# A nanobody against a thioredoxin domain: reading the interface one trial at a time

## The target and its site

Our target is a thioredoxin domain-containing protein from Comamonadaceae, possibly just one domain of a larger chain. Thioredoxin-type proteins are best known for the chemistry of a paired-cysteine motif, Cys-X-X-Cys, visible here near the start of the sequence.

Target: MANASAIEPTVRVVCLCASWCGVCRDFVSQYQETMRATPSVVFDWYDIEDDVERLGDVDVESFPCILIGVQGEPVFFGPITPNRGSLELLIQRAPNMTPLPQSQVDRDRLETILRIK

The binder is a nanobody, a single antibody domain, numbered straight along the chain.

Starting binder: QVQLVESGGGLVQTGDSLRLSCAASGRTFSIKNMGWFRQAPGKERELVAAIWSNGRHTYYADFAKGRFTISRDNAKNMLYLRMSSLKPEDTAVYYCAATTSSNTLRREERYGYWGQGTQVTVSS

A model of the two together, with the target as the first chain:
Amino acid sequence: MANASAIEPTVRVVCLCASWCGVCRDFVSQYQETMRATPSVVFDWYDIEDDVERLGDVDVESFPCILIGVQGEPVFFGPITPNRGSLELLIQRAPNMTPLPQSQVDRDRLETILRIK
Amino acid sequence: QVQLVESGGGLVQTGDSLRLSCAASGRTFSIKNMGWFRQAPGKERELVAAIWSNGRHTYYADFAKGRFTISRDNAKNMLYLRMSSLKPEDTAVYYCAATTSSNTLRREERYGYWGQGTQVTVSS
């Protein structure tokens, strides 16, 4: 078959945060460093309040909240320890993660977020 | 379906402290975030402070930082605003507000439930 070339899964990382949250403000530099170190990954950052028209009303328990998609399928959604190492480890694991189940609360919303732009 | 009733307002002197309370009733399980807003005569209503549904995050307007403390008691369906070092410019009607949106803390237009307000008057 002619599909011999290795195509890495497209990984997209979305950080859901808020400007009024101090942990989020402190995490920005760590996120930017991770982004620069991982040029093959698409990174987005949205403010859950300022960007609500684009995001919809997504239920975020605590910050920073990370959504990761692989080939447009959500594989992770939840809070992380706000440092580069935690984010890098999660990105590293993402291609091997099982997609979130179809019964996941808000799954359609998460898919929509992964398709913004 | 949700009613908010403020209490604790009144006439006080510069430098005094005052505690506002807001009792929520009705379908209170749908309430997420809550906040206090105020409106002085001739001015637009403005956010004073807001608090996340679980109490872990708060937001304060600049004029309120260091003087006002927002808190909530979810078991009693109460919201509080402790105001200290009150100044004449704090004179306003204070409104309790609530939203069912988990995304909203600061945006006034997303608050769907409002109390009738309680007057706070600070004399010099």

Everything here, structures and verdicts on binding alike, is computed from predicted models; nothing has been measured at the bench.

The site is made mostly of loops. It offers greasy surface at Trp20, Ile48 and Phe63, and a good deal of negative charge at Glu49, Asp50, Glu53, Asp57, Asp59 and Glu61. Two binder loops meet it, CDR2 and CDR3. Each trial changes the current lead, and a change is carried forward only if it is predicted to improve on that lead.

## CDR3 along the target's loops

Trial 1 is asparagine 103 to isoleucine, in the middle of CDR3. Asn103 is busy: its side chain hydrogen-bonds to the backbone of the target's Ile48, Gly56 and Val58, and its own backbone bonds to Asp57. The isoleucine 103 variant's engagement with the target likely fades, and by a lot, so the lead stays. The model gives no trustworthy placement for the new loop. A plausible reason is that isoleucine's side chain cannot form hydrogen bonds, so those three are forfeited.

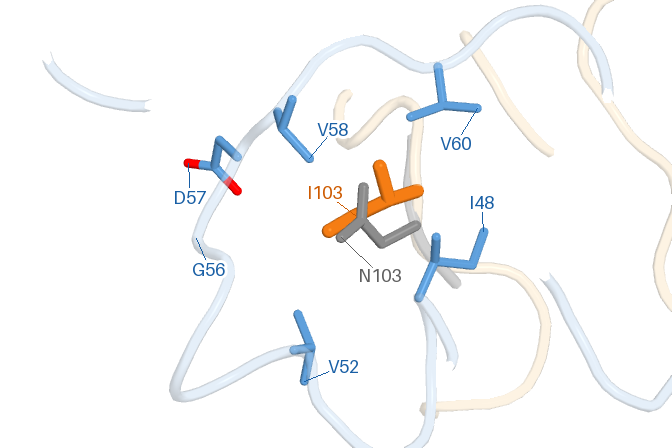
Close-up of asparagine 103 to isoleucine (old side chain gray, new one orange, target residues blue), with Ile48, Val52, Gly56, Asp57, Val58 and Val60 of the target drawn. Dashes in these pictures mark polar contacts in a single prediction; the discussion ignores those that don't recur across predictions.

Trial 2 pairs threonine 104 to asparagine with leucine 105 to asparagine. Thr104 only grazes the target's Glu49. Leu105 does more, resting on Trp20 while its backbone bonds to Glu49. The annotation for this pair in the binder: predicted to weaken binding to the target, again severely. The lead is unchanged, and the variant's pose is too uncertain to read. I suspect the loss of a greasy side chain against Trp20, though the two substitutions can't be separated.

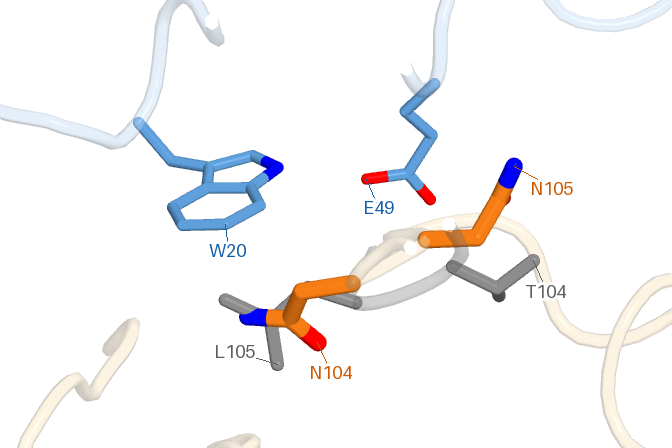
Close-up of leucine 105 to asparagine and threonine 104 to asparagine, the variant laid onto the earlier design's pose, with the target's Trp20 and Glu49 drawn.

Trial 3 is serine 102 to alanine. Ser102 leans on the target's Asp59, and its backbone bonds to Asp57. Tagged with this substitution, the binder is now predicted to bind the target about as before, and the lead is kept. Ala102 still rests on Asp59. The backbone bond to Asp57 drops out of the model, while the binder's Arg110 picks up a salt bridge to that same aspartate. The serine hydroxyl made no hydrogen bond to the target here, which may be why removing it costs so little.

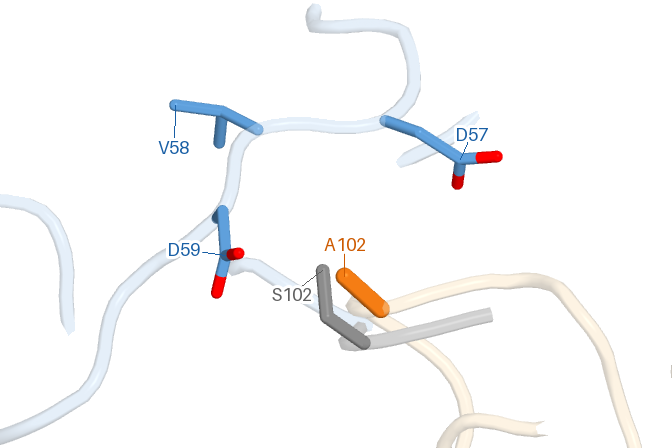
Close-up of serine 102 to alanine, with the target's Asp57, Val58 and Asp59 drawn.

Trial 4 makes three substitutions at once: serine 101 to tyrosine, asparagine 103 to phenylalanine and leucine 105 to tyrosine. Ser101 hydrogen-bonds to Asp57; Asn103 and Leu105 hold the contacts we have already met. Applied to this binder, the trio is predicted to be strongly detrimental to binding the target. The lead stands, and no reliable pose emerges. Three large rings in a short stretch probably crowd the loop, but nothing here says which one matters most.

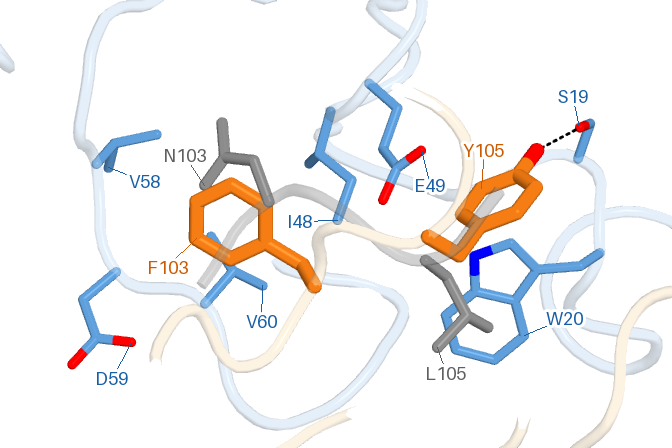
Close-up of asparagine 103 to phenylalanine and leucine 105 to tyrosine, with the target's Ser19, Trp20, Ile48, Glu49, Val58, Asp59 and Val60 drawn.

Trial 5 brings leucine 105 to asparagine back, now with asparagine 54 to glycine in CDR2. Asn54 merely brushes the target's Glu61, while Leu105 sits on Trp20. My guess is that this pair weakens binding, and heavily; the lead remains. The model again fails to settle. Position 105 is the likelier culprit, since Asn54 has so little contact to lose, but that is an inference.

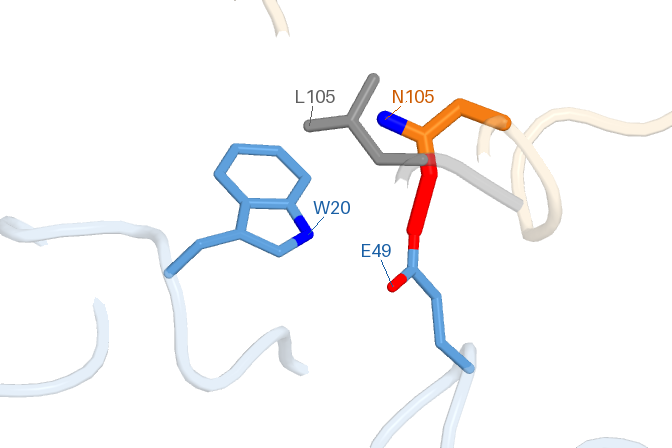
Close-up of leucine 105 to asparagine, with the target's Trp20 and Glu49 drawn.

## CDR2 beside Phe63, and CDR3 beside Glu49

Trial 6 combines histidine 57 to tyrosine, in CDR2, with threonine 100 to lysine, in CDR3. His57 packs against the target's Trp20 and Phe63; Thr100 scarcely meets Asp57. It seems that this variant binds the target much more strongly than the running best, as predicted, so it becomes the current lead. Tyr57 keeps both aromatic neighbors, adds Ser62, and hydrogen-bonds through its side chain to the backbone of Phe63. Lys100 touches no more than threonine did. The tyrosine's larger ring and its hydroxyl offer a likely explanation, though lysine's positive charge near Asp57 may also help.

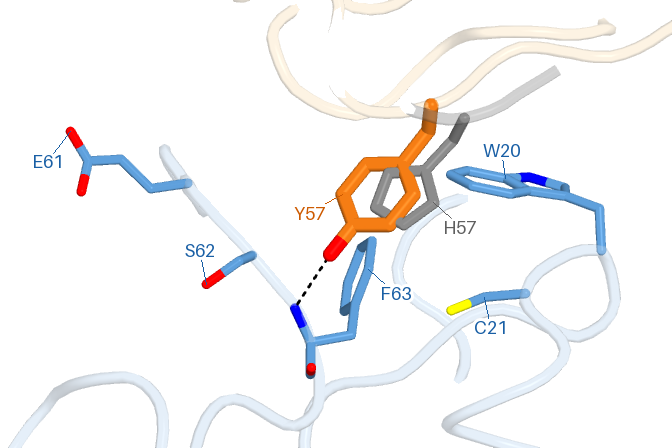
Close-up of histidine 57 to tyrosine, with the target's Trp20, Cys21, Glu61, Ser62 and Phe63 drawn.

Trial 7 is arginine 107 to histidine. Arg107 packs on the target's Glu49, bonds to it through both backbone and side chain, and forms a salt bridge with Glu53. The histidine 107 variant's engagement with the target likely remains steady, and the lead is retained. His107 keeps the packing and the backbone bond but loses the side-chain bond and the salt bridge. Perhaps the contacts that survive are the ones that count most here.

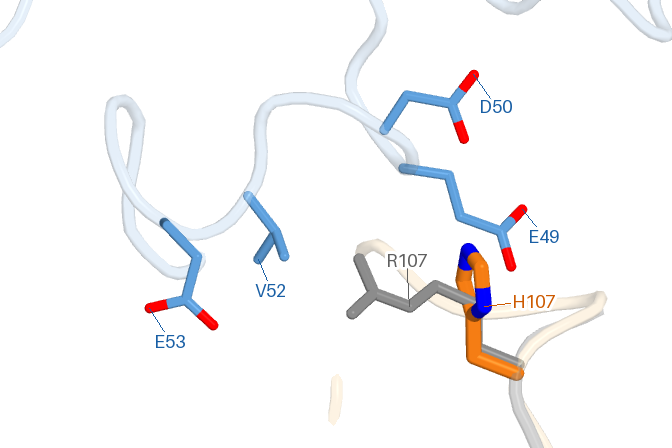
Close-up of arginine 107 to histidine, with the target's Glu49, Asp50, Val52 and Glu53 drawn.

Trial 8 puts asparagine 54 to lysine together with tyrosine 57 to serine. In the current lead, Asn54's side chain bonds to the backbone of Glu61, and Tyr57 has the contacts just described. The annotation for this pair in the binder: predicted to weaken binding to the target by a wide margin. The lead holds. Ser57 reaches only Trp20, Lys54 barely meets Glu61, and the binder's Arg56 and Tyr59 lose their packing too. Serine is probably too small to replace the tyrosine ring, though Lys54 may share the blame.

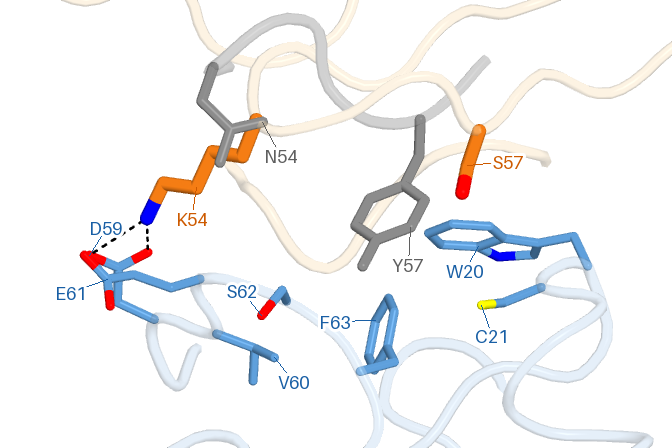
Close-up of tyrosine 57 to serine and asparagine 54 to lysine, with the target's Trp20, Cys21, Asp59, Val60, Glu61, Ser62 and Phe63 drawn.

Trial 9 takes tyrosine 57 to threonine, leucine 105 to asparagine and arginine 106 to asparagine. All three old residues pack on Trp20, and Arg106 also forms salt bridges with Glu49 and Asp50. Tagged with these substitutions, the binder is now predicted to bind the target far less readily, and the lead stays put. No dependable pose comes back. Trimming three contacts with one tryptophan is a reasonable explanation, but the shares are unknown.

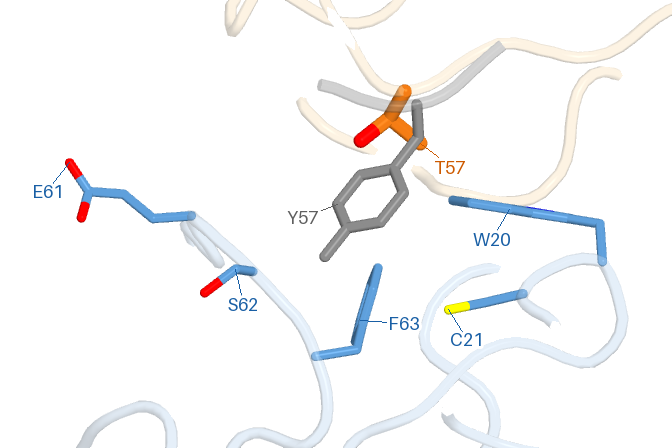
Close-up of tyrosine 57 to threonine, the variant laid onto the earlier design's pose, with the target's Trp20, Cys21, Glu61, Ser62 and Phe63 drawn.

Trial 10 is tryptophan 52 to valine, arginine 56 to serine and arginine 106 to tryptophan. Trp52 packs on Trp20 and Phe63 and bonds through its side chain to the backbone of Val60; Arg56 packs on Ser62; Arg106 is as before. Applied to this binder, the set is predicted to be severely detrimental to binding the target. We keep the lead, with no usable pose for the variant. Valine has no aromatic ring and tryptophan no positive charge, so losses at both 52 and 106 are plausible.

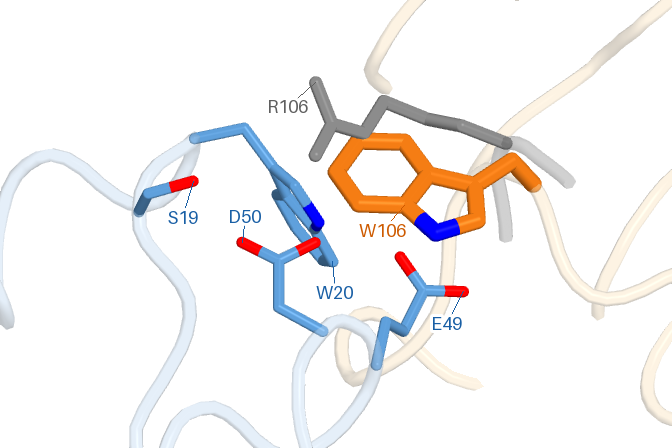
Close-up of arginine 106 to tryptophan, with the target's Ser19, Trp20, Glu49 and Asp50 drawn.

## Asn103 and Arg56 revisited

Trial 11 is asparagine 103 to arginine, on its own. Asn103 still bonds through its side chain to the backbone of Ile48, Gly56 and Val58. My guess is that this substitution weakens binding greatly, and the lead does not move. Arg103 does find backbone partners at Ile48, Val52 and Gly56. But Ser102 loses its contacts with Asp57 and Asp59, and Trp52 its bond to Val60. The longer side chain may be displacing its neighbors.

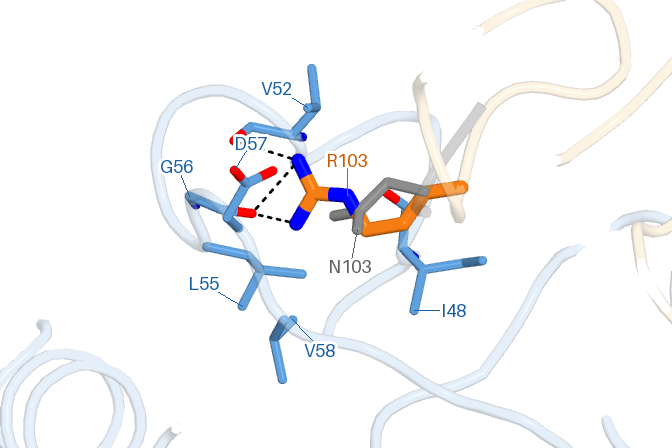
Close-up of asparagine 103 to arginine, with the target's Ile48, Val52, Leu55, Gly56, Asp57 and Val58 drawn.

Trial 12 is arginine 56 to tyrosine, in CDR2, where the arginine packs on the target's Ser62. It seems that the tyrosine 56 variant binds the target less strongly than the running best, a plain predicted loss, so the lead is kept. Tyr56 finds no lasting contact. Losing the Ser62 packing fits the direction, but it is a small contact and may not be the whole story.

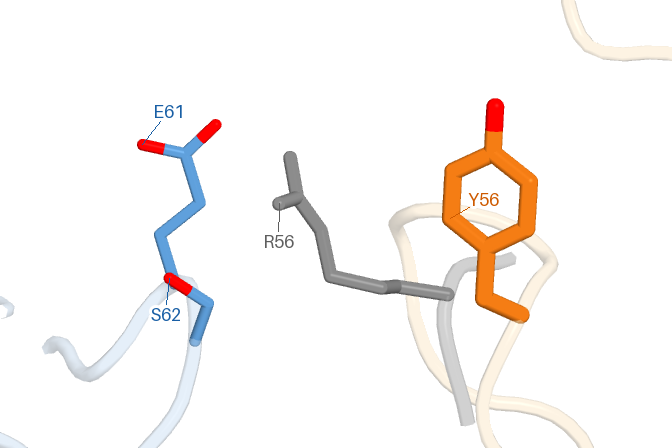
Close-up of arginine 56 to tyrosine, with the target's Glu61 and Ser62 drawn.

## From Trp20 to the acidic stretch

Trial 13 is leucine 105 to phenylalanine. Leu105 still packs on Trp20, with its backbone bonded to Glu49. The phenylalanine 105 variant's engagement with the target likely intensifies, a clear gain, and it becomes the current lead. Phe105 keeps both contacts, while Ser101 and Ser102 shift theirs among Asp57, Asp59 and Val60. An aromatic ring probably suits Trp20 better than leucine's branched chain.

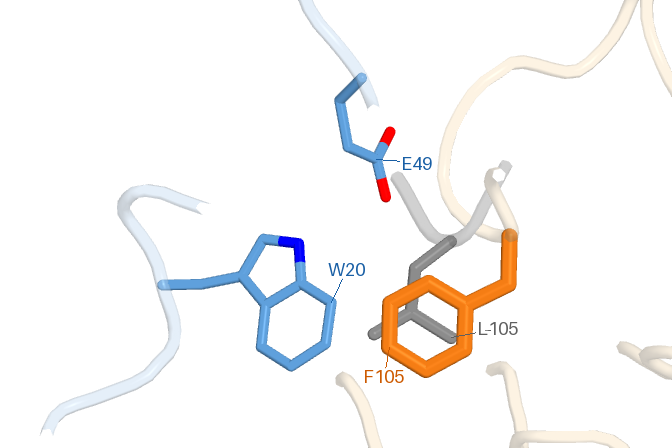
Close-up of leucine 105 to phenylalanine, with the target's Trp20 and Glu49 drawn.

Trial 14 joins serine 53 to lysine, asparagine 103 to serine and glycine 112 to glutamate. Ser53 and Gly112 have no steady contact; Asn103 now packs on Ile48 and Val58 and bonds to the backbone of Gly56. The annotation for this trio in the binder: predicted to strengthen binding to the target, plainly, and it takes over as the current lead. Lys53 forms salt bridges with Asp59 and Glu61. Ser103 bonds to Asp57 through both backbone and side chain, and Glu112 touches nothing. Lysine's charge among acids is the simplest explanation, though the trio is never split.

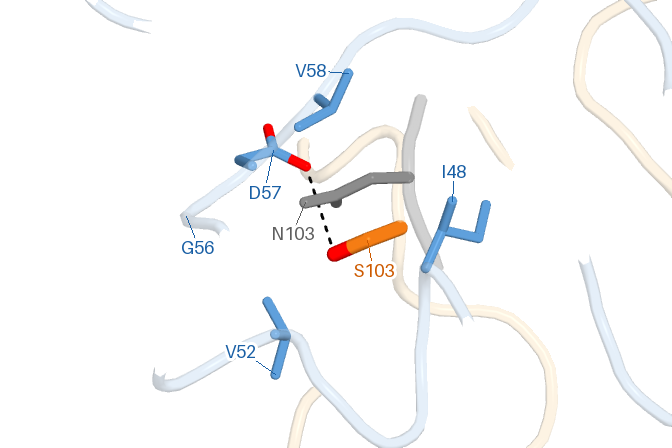
Close-up of asparagine 103 to serine, with the target's Ile48, Val52, Gly56, Asp57 and Val58 drawn.

Trial 15 returns to serine 102 to alanine in this new setting, where Ser102 also hydrogen-bonds to Asp59 through its side chain. Tagged with this substitution, the binder is now predicted to bind the target about as before, and the lead is retained. Ala102 keeps the backbone bond to Asp57 and the packing on Asp59. The lost hydroxyl bond again seems to matter little, perhaps because those two contacts persist.

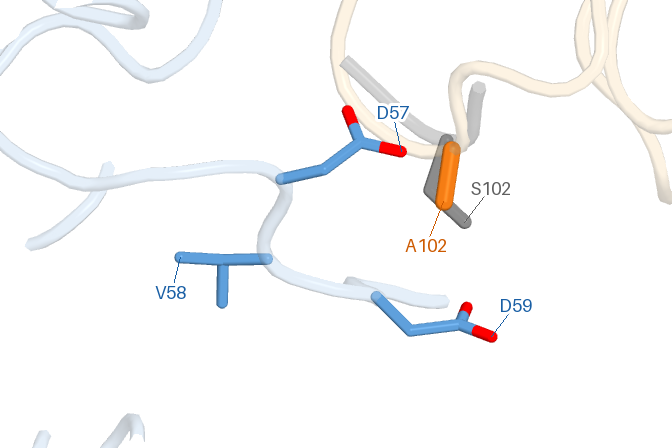
Close-up of serine 102 to alanine, with the target's Asp57, Val58 and Asp59 drawn.

## The design we end with

The overall best is the lead from trial 14. It carries Lys53, Tyr57, Lys100, Ser103, Phe105 and Glu112, and is predicted to bind far better than the starting binder.

Final binder: QVQLVESGGGLVQTGDSLRLSCAASGRTFSIKNMGWFRQAPGKERELVAAIWKNGRYTYYADFAKGRFTISRDNAKNMLYLRMSSLKPEDTAVYYCAATKSSSTFRREERYEYWGQGTQVTVSS

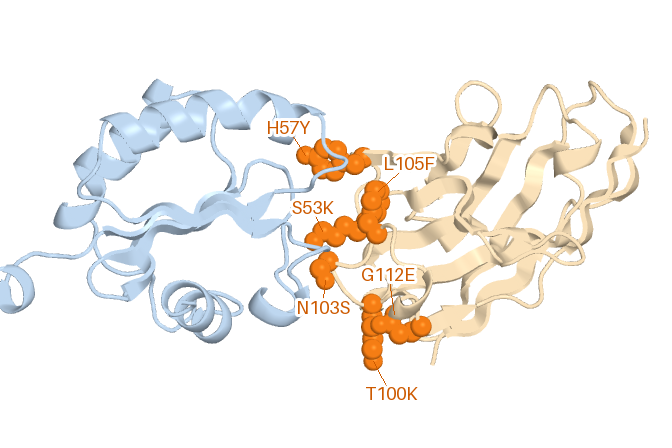
The whole final complex, target pale blue and binder pale orange, with the side chains that differ from the start shown as orange spheres.

## What this target wants from a binder

The predictions favor aromatic side chains around Trp20 and Phe63. At 105, phenylalanine beats leucine in a clean comparison, while asparagine appears only in groups that fail badly. At 57, tyrosine arrives with a large gain, and serine and threonine with large losses, always in company. Trp52 looks worth keeping, though it is only ever changed alongside others.

Position 103 favors a small polar residue. Isoleucine and arginine each do great harm alone; serine is accepted within a winning trio.

Facing the acids, positive charge is the sensible choice. Lys53 reaches Asp59 and Glu61, and Arg106 is best left alone, though neither is tested singly. Arg56 is preferred to tyrosine. Arg107 is more forgiving, since histidine serves about as well, and position 102 takes serine or alanine.

What to avoid, then, is polar trimming against Trp20, and bulky or purely greasy side chains at 103. The roles of Lys100 and Glu112 remain open.